The starting design was an antibody Fv that sat against a mostly helical face of bacterial large ribosomal subunit protein uL18.

Target sequence: MSKNKTKLSKKIQRLSSSRFRLSVKKSNQHIYAQVIDDKNNVTLVSSSSLKSDLKKGIEQAKLVGVDLAKKAKAKKIDSVYLDRGKLRYIGRLKVLCESARENGLII

Starting design: VH: EVQLQQSGAELVKPGASVKLSCKASGYNYLVYSMHWVKQRPGRGLEWIGRIFNYFDVDKYNEKFKSKATLTVDKPSSTAYMQLSSLTSEDSAVYYCARMHEFWVRSFAYWGQGTTLTVSS VL: QAVVTQESALTTSPGETVTLTCRSSTGAITEDNSANWVQEKPDHLFTGLIGGTSNRLPGVPARFSGSLIGNKAALTITGAQTEDEAIYFCALWSGGVWVFGGGTKLTVL

Modelled complex:
């Protein structure tokens, strides 16, 4: 199938969704998460491991997951949908999401 | 090596409060939750609650929300559970437990338990 | 709150396969319940065996396995040993809390 059809389908999906989008990005050294309102083109909450002293990726993912859920709750955001992009649901991504779920965020 | 060392047995009077401790070692205590579990003979196990140490974010089983208060002392890597307004129903063995590092929802490591006796 | 039900007691013999079950009052157990199996041996010695339905924790003998069977979570001991005589607790993540079963006393004769 065409890559152009796939990109357009994702854009339509984001704009029609009733839930805000959880976007997760990783680098070799850090993990980043945002809850995005695509209709208004704004980030509602964000968290990263950049300012932590943590060196282990699993620990960073736990911290970011808990922090994201805490911030989402403060903004009365109960539910998000995961936009994993090309990431597999394993390792740091899974730990982040599981930690957020344990702290009340519906994903 | 992950170790959870709990405080010694307690004998207390009804109506009093007690503070039980769980000292963690062998891992980065700050980025894990500490869980607390009650065991009475013939009653199985009851989950009391947990606290995520970095942010002091707690969650309680509703049954224990007015009974138990979970806290942490970050410099000493020690979790505490305070039990208030003690009755004979609070006589039990209490455990702290930690989840596995890759599976945040797997009870991998357990303390040795603290026996609490509430005697009239 | 959910009620988690386990067999009160089971008896097996060395070398036999035995299956312990765990049922929830709220319905079928799924992967979202993150079924745990924990072993208690004398003098309050607790050891985690299985988490996330089927993930064997490090150091747990290969004879222990976890699964979903029908609407239940299951712990299977393939080739039971005399040292497997213990109490086994199931725990489920349900309704935003952990719920433990009453435990199954396994006797190995």
């Amino acid at each position: 199938m065409s890559k152009n059809k796939t990109k357009l389908s994702k854009k339509i999906q984001r704009l029609s969704s009733s839930r805000f989008r959880l976007s997760v990005k990783k680098s070799n050294q850090h993990i980043y998460a945002q809850v995005i309102d695509d209709k208004n083109n704004v980030t509602l909450v964000s968290s990263s491991s950049l300012k932590s002293d943590l060196k282990k990726g699993i620990e960073q993912a736990k911290l970011v997951g808990v922090d994201l859920a805490k911030k989402a709750k403060a903004k009365k955001i109960d539910s998000v949908y995961l936009d994993r992009g090309k990431l597999r649901y394993i390792g740091r991504l899974k730990v982040l999401c599981e930690s957020a779920r344990e702290n009340g965020l519906i994903i | 090596e992950v170790q959870l060392q709990q405080s010694g047995a307690e004998l207390v009077k009804p109506g009093a409060s007690v503070k039980l401790s769980c000292k963690a070692s062998g891992y980065n205590y700050l980025v894990y939750s500490m869980h607390w579990v009650k065991q009475r003979p013939g009653r199985g196990l009851e989950w009391i609650g947990r606290i995520f140490n970095y942010f002091d974010v707690d969650k309680y089983n509703e049954k224990f929300k007015s009974k138990a208060t979970l806290t942490v002392d970050k410099p000493s890597s020690t979790a505490y559970m305070q039990l208030s307004s003690l009755t004979s129903e609070d006589s039990a063995v209490y455990y702290c437990a930690r989840m596995h590092e890759f599976w945040v929802r797997s009870f991998a490591y357990w303390g040795q338990g603290t026996t609490l006796t509430v005697s009239s | 709150q959910a009620v988690v039900t386990q067999e009160s007691a089971l008896t097996t013999s060395p070398g036999e396969t035995v299956t312990l079950t765990c049922r929830s009052s709220t319905g079928a157990i799924t992967e979202d319940n993150s079924a745990n199996w924990v072993q208690e041996k004398p003098d309050h010695l607790f050891t985690g065996l299985i988490g996330g339905t089927s993930n064997r924790l490090p150091g747990v003998p290969a004879r222990f396995s976890g699964s979903l069977i029908g609407n239940k979570a299951a712990l299977t001991i393939t080739g039971a040993q005399t040292e497997d005589e213990a109490i086994y607790f199931c725990a489920l993540w349900s309704g935003g809390v952990w719920v433990f079963g009453g435990g199954t006393k396994l006797t190995v004769l």

No affinity measurements lie behind this account; every structure and outcome is a prediction. Binder residues carry H: or L: for the heavy or light chain, target residues have no prefix, and numbering is sequential along each chain.

In CDR-H1, H:N28 hydrogen-bonded to E59, H:V31 lay against L54 and E59, and H:Y32 rested on K62. The CDR-H2 aromatics H:F52, H:Y54 and H:F55 covered a hydrophobic patch around L63 and V66. CDR-H3 reached I58, K94, E98 and E102, with H:R105 forming a salt bridge to E98.

The first round tried H:V31→Y/H:F55→G/H:W103→D/H:R105→N, and the predicted verdict was strongly detrimental. The variant could not be placed reliably, so its contacts were unknown. The substitutions enlarged the residue beside L54, removed the ring covering L63, V66 and D67, replaced the tryptophan against K94, and took away the charge paired with E98. Any of these could have contributed, and the starting design was kept.

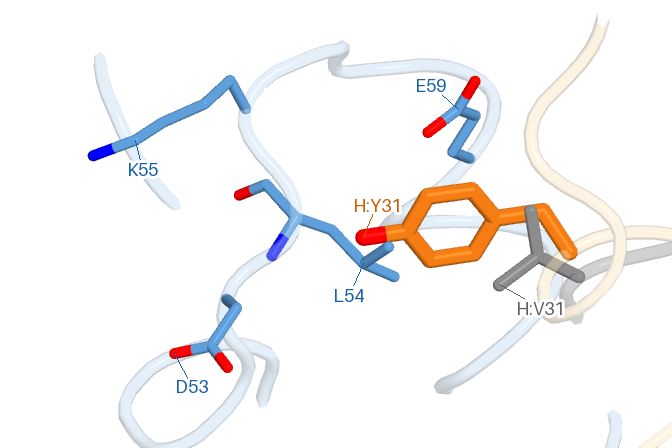
H:V31→Y overlaid on the earlier pose near D53, L54, K55 and E59, with the old side chain gray, the new one orange and target residues blue. The close-ups each come from a single predicted structure, whose polar contacts are dashed; the text goes by what most predictions agree on, which may be fewer bonds.

Round two made H:D58→T in CDR-H2, and judged against the starting design, its modelled hold was firmer. Neither side chain had a lasting contact with the target, and H:W103 even lost its packing against K94, so the contacts did not explain the gain. The threonine was carried forward.

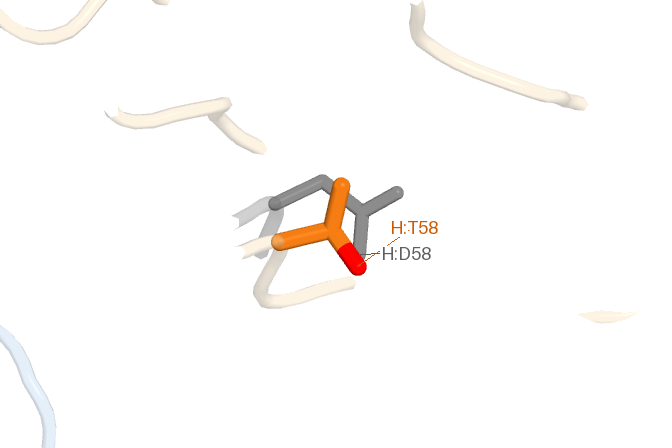
H:D58→T, with no target residue near enough to be drawn.

In round three, H:N53→P/H:M99→G/L:W93→F/L:S94→Y was predicted to bind far less tightly than the best design so far. Beforehand, L:W93 had leaned on E102 and H:M99 had grazed it, while the other two positions made no regular contact. No dependable pose emerged afterwards. Shrinking both neighbours of E102 may have left it poorly supported, though altered loop shapes were also possible.

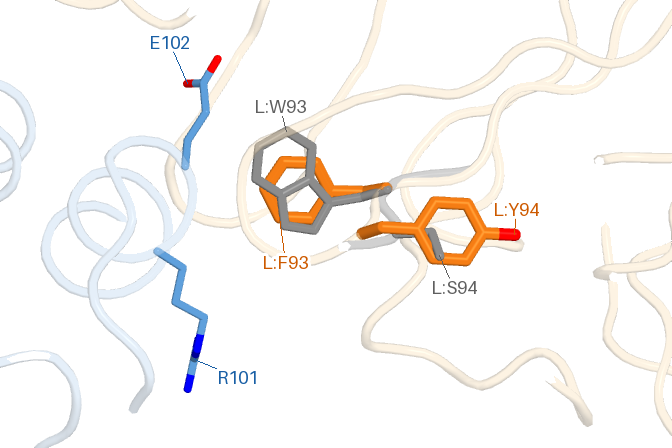
L:W93→F/L:S94→Y overlaid on the earlier pose beside R101 and E102.

Round four tested L:S34→Y in CDR-L1, and the computed effect was detrimental. The serine had not engaged the target, whereas the tyrosine lay against E98 and hydrogen-bonded to it, and H:R105 gained packing on E102. These contacts did not account for the decline, a reminder that an added hydrogen bond need not improve a design. The serine stayed.

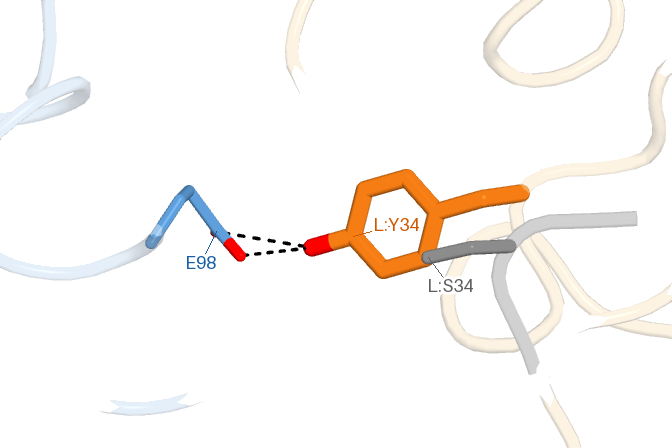
L:S34→Y beside the target's E98.

With L:G96→V in round five, the predicted hold was looser than that of the best design so far. This CDR-L3 position made no persistent contact as either residue, but the backbone hydrogen bond between H:E101 and K62 disappeared. A branched side chain in place of flexible glycine may have disturbed the neighbouring loops in this setting.

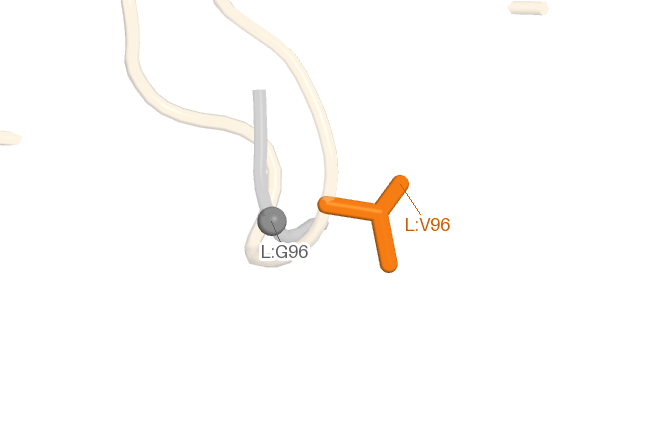
L:G96→V, with no target residue within drawing range.

Round six introduced H:F102→W in CDR-H3, and the variant was expected to bind less tightly. The phenylalanine had only brushed V95, while the larger indole packed against both I58 and V95. However, H:E101 lost its backbone hydrogen bond to K62, and H:V104 came away from E98. The local gain seemed to cost the rest of the loop its fit.

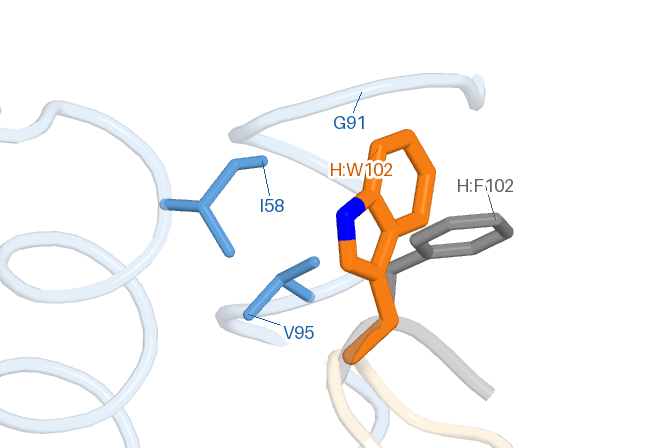
H:F102→W among I58, G91 and V95.

For H:V31→Q in round seven, the modelled verdict was severely detrimental. Valine had nestled against L54 and E59, and the glutamine variant had no trustworthy placement. Since this substitution came alone, it suggested that the site suited a compact, nonpolar side chain much better than a long, polar one.

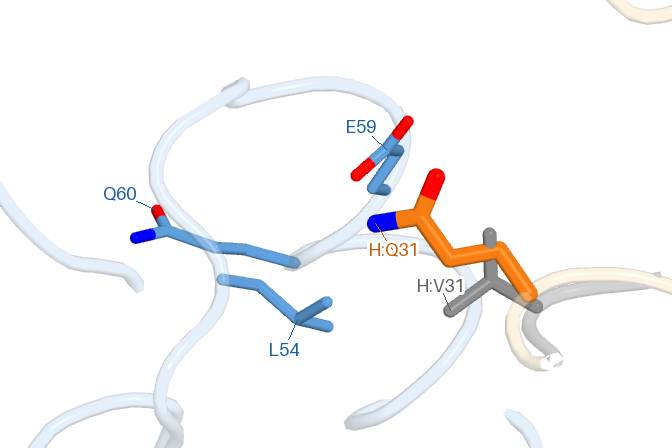
H:V31→Q overlaid on the earlier pose near L54, E59 and Q60.

Round eight combined H:Y32→F/H:F52→Y/H:V104→I, and against the best design so far its computed grip was far looser. H:Y32 had been hydrogen-bonding to K62, H:F52 covering L63 and V66, and H:V104 touching K62 and E98. The new pose was uncertain. Although conservative on paper, the substitutions removed a hydroxyl beside a lysine, added one at a hydrophobic patch and enlarged a packed residue, and their effects could not be separated.

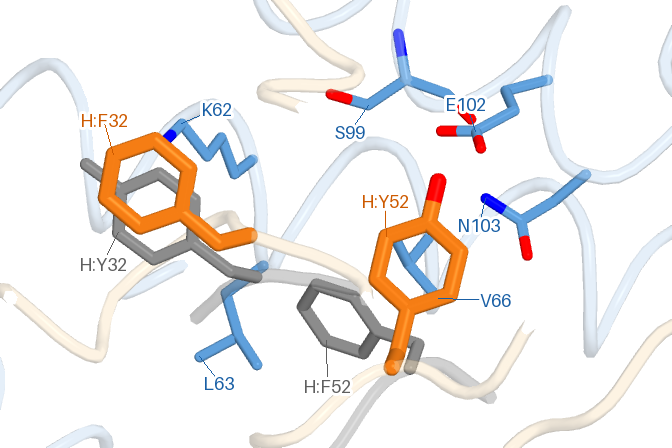
H:Y32→F/H:F52→Y overlaid on the earlier pose near K62, L63, V66, E102 and N103.

In round nine, H:Y32→L/H:F55→M/H:F102→I was predicted to bind much less tightly. The original aromatics had supplied, respectively, a hydrogen bond to K62, broad packing over L63, V66, D67 and K70, and a light touch on V95. Their replacements gave no convincing pose. Hydrophobicity alone was apparently insufficient at one or more of these sites.

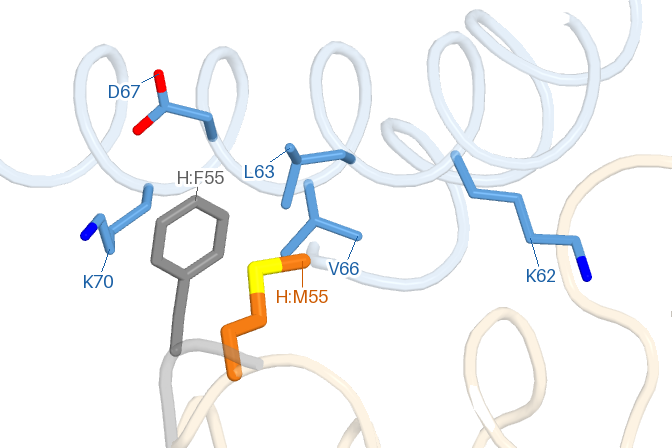
H:F55→M overlaid on the earlier pose among K62, L63, V66, D67 and K70.

Round ten took H:Y32→L by itself, and the predicted effect was strongly detrimental. Leucine's side chain could not reproduce the tyrosine's hydrogen bond to K62, and again the binder had no reliable placement. This substitution was thus enough to cause a large decline, probably through the loss of the ring, the hydroxyl or both.

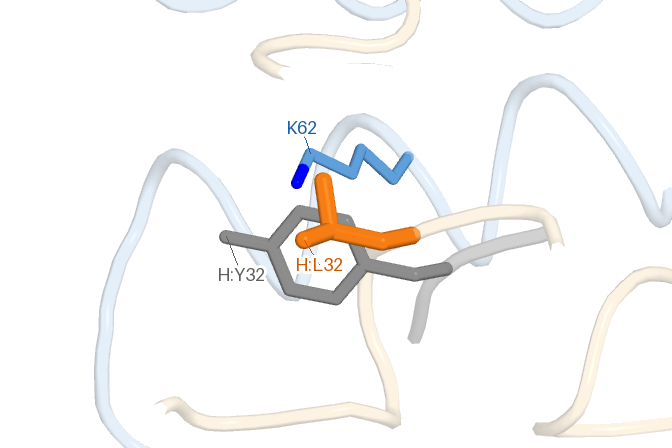
H:Y32→L overlaid on the earlier pose next to K62.

Round eleven made H:Y32→T/H:F55→L/H:E101→D, and the modelled hold was looser. The binder adopted a different pose, in which H:T32 had no stable contact and H:L55 lay on E59, K62 and L63, away from V66, D67 and K70. Where H:E101 had made a backbone hydrogen bond to K62, H:D101 sat near D67. The lost bonds to K62 and repulsion between the carboxylates were plausible costs.

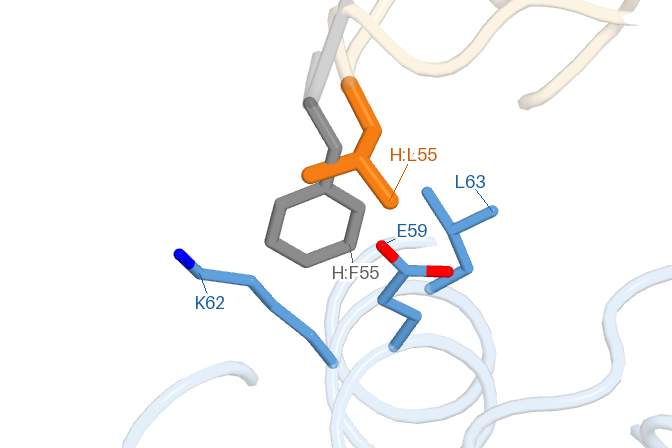
H:F55→L near E59, K62 and L63, with the old binder overlaid on the new pose.

In round twelve, H:T58→V/H:F102→L/L:S34→Y was computed to bind less tightly than the best design so far. H:V58, like the threonine, stayed off the target. H:L102 exchanged a faint contact with V95 for packing on I58, L:Y34 only skimmed E98, and H:V57 lost its contact with K70. That loss may have mattered, but no single substitution could be blamed.

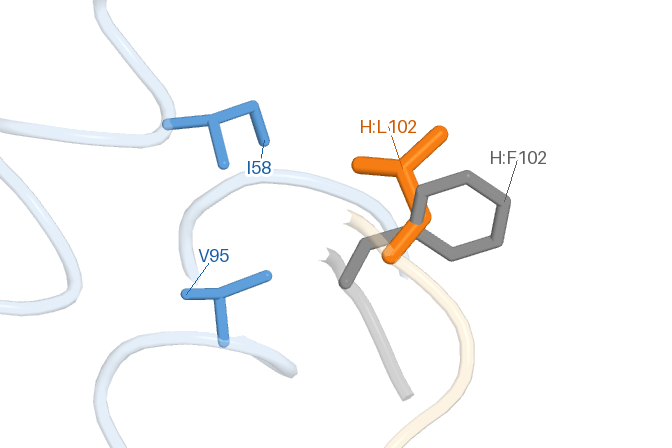
H:F102→L beside I58 and V95.

Round thirteen tried H:V104→Y, with a detrimental predicted verdict. Valine had touched both K62 and E98. Tyrosine kept only E98, and the backbone hydrogen bond between H:E101 and K62 was lost once more. The ring was probably too bulky to let CDR-H3 sit as before.

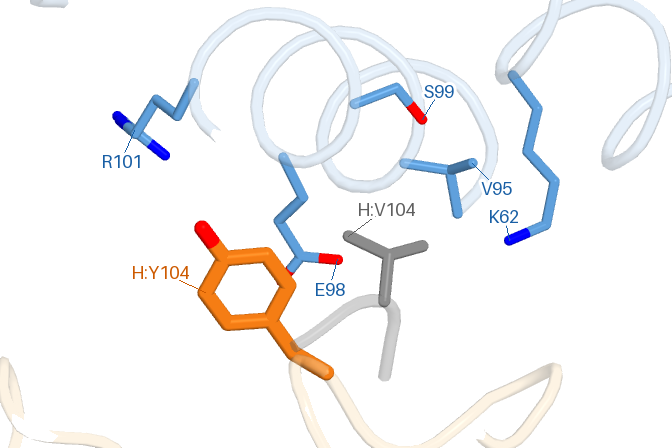
H:V104→Y among K62, V95, E98, S99 and R101.

Round fourteen made H:V57→Y in CDR-H2, and judged against the best design so far, its predicted hold was firmer. Valine had reached only K70, while tyrosine spanned K70 and N103. Elsewhere, H:R105 gained packing on E102, and H:R50 lost its hydrogen bond to that residue's backbone. Here there seemed to be room for a ring to cover more helical surface, and H:Y57 was kept alongside H:T58.

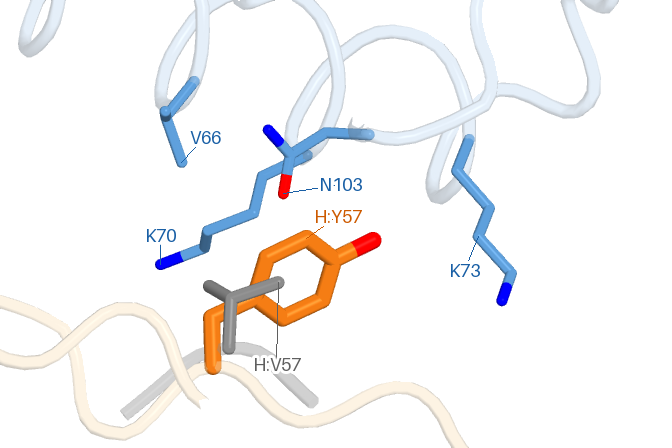
H:V57→Y near V66, K70, K73 and N103.

In round fifteen, H:N53→P/H:M99→Y/L:S34→Y was expected to bind more tightly still. Where methionine had scarcely met E102, H:Y99 packed against it and formed a hydrogen bond. L:Y34 added a hydrogen bond to E98, while H:P53, like the asparagine, had no regular partner. H:Y32 gained packing on E59 as H:N28 lost it, and H:V104 left K62. Tyrosine hydroxyls are good donors to carboxylates, which may explain the gain, although no substitution could take sole credit. All three were carried forward.

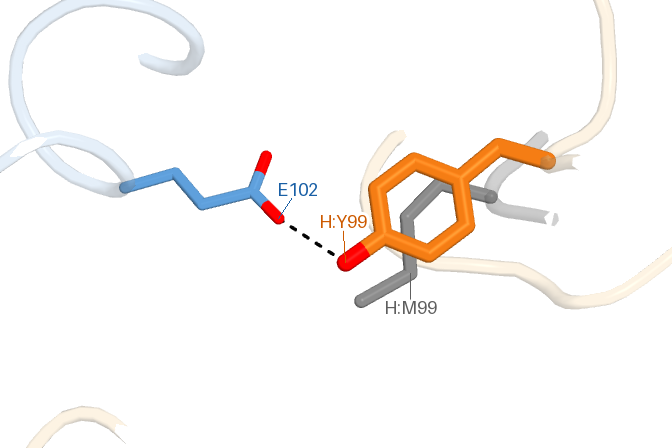
H:M99→Y beside the target's E102.

Round sixteen tested L:Y34→D, and the computed verdict was heavily detrimental. The tyrosine's hydrogen bond to E98 was given up, and no credible pose was found. Aspartate is shorter and would have brought a negative charge toward that glutamate, a likely reason for the decline. The tyrosine was retained.

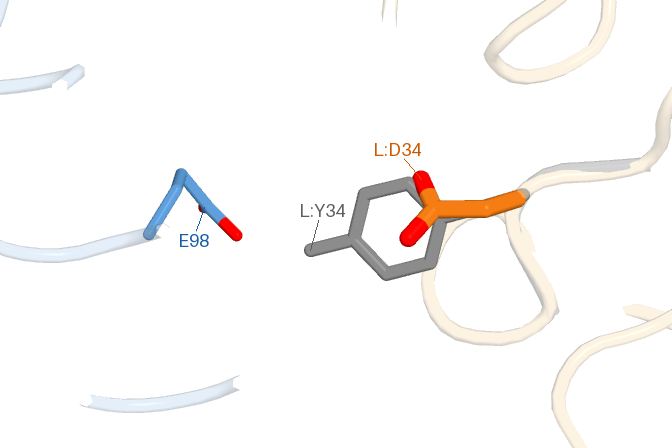
L:Y34→D overlaid on the earlier pose next to E98.

Round seventeen combined H:F102→W/L:W93→F/L:G95→Q/L:G96→V, and its modelled hold was firmer than that of the best design so far. From positions that had lacked stable contacts, H:W102 reached I58 and L:V96 reached N103. L:F93 preserved the packing on E102, and L:Q95 remained off the target. H:R50 traded its hydrogen bond to N103 for packing on E102 and a bond to that residue's backbone, while H:N28 took back the packing on E59 from H:Y32. All four substitutions were kept. H:F102→W and L:G96→V had each been unfavorable alone, so their effects may have depended on their companions or on the changes adopted since.

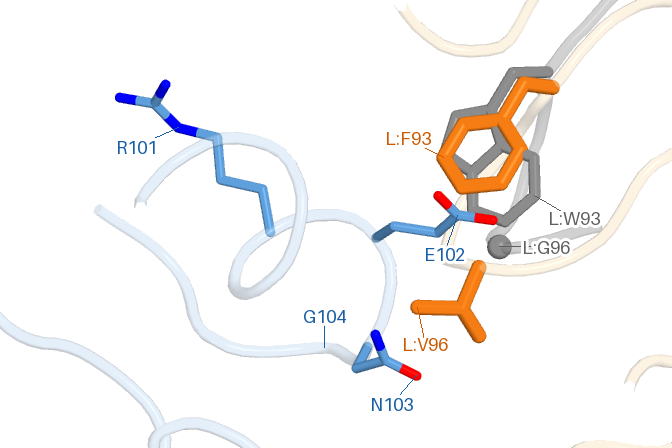
L:W93→F/L:G96→V near R101, E102, N103 and G104.

That variant was the best overall, predicted to bind far better than the start and with a confidently modelled interface. It carried H:N53→P/H:V57→Y/H:D58→T/H:M99→Y/H:F102→W and L:S34→Y/L:W93→F/L:G95→Q/L:G96→V.

Final design: VH: EVQLQQSGAELVKPGASVKLSCKASGYNYLVYSMHWVKQRPGRGLEWIGRIFPYFDYTKYNEKFKSKATLTVDKPSSTAYMQLSSLTSEDSAVYYCARYHEWWVRSFAYWGQGTTLTVSS VL: QAVVTQESALTTSPGETVTLTCRSSTGAITEDNYANWVQEKPDHLFTGLIGGTSNRLPGVPARFSGSLIGNKAALTITGAQTEDEAIYFCALFSQVVWVFGGGTKLTVL

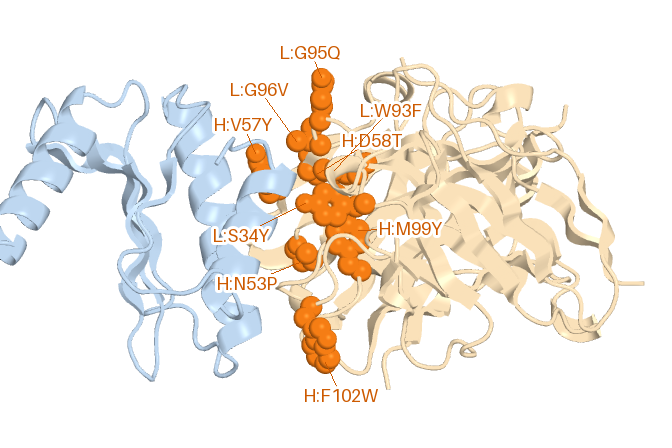
The whole final complex, with the target pale blue, the binder pale orange and side chains that differ from the start as orange spheres.

Against this target, the predictions favored aromatic cover along the helix bearing L63, V66 and K70, supplied by H:F52, H:Y54, H:F55 and H:Y57. Near E59 and K62, they favored a compact nonpolar residue at H:31 and tyrosine at H:32, accompanied by hydrogen bonds from H:N28 and the H:E101 backbone. The acidic pair E98 and E102 was best met by positive charges and hydrogen-bond donors, namely H:R50, H:R105, H:Y99 and L:Y34. Hydrophobic packing from H:W102, H:V104, L:F93 and L:V96 completed the interface, though the new residues among these, like H:Y99 and L:Y34, were favored only in combination.

The predictions argued against glutamine at H:31, leucine at H:32, a bulky ring at H:104 and acidic side chains facing the target's carboxylates. Variants that lost the backbone hydrogen bond to K62 also fared poorly, so a new contact was best judged together with whatever it displaced.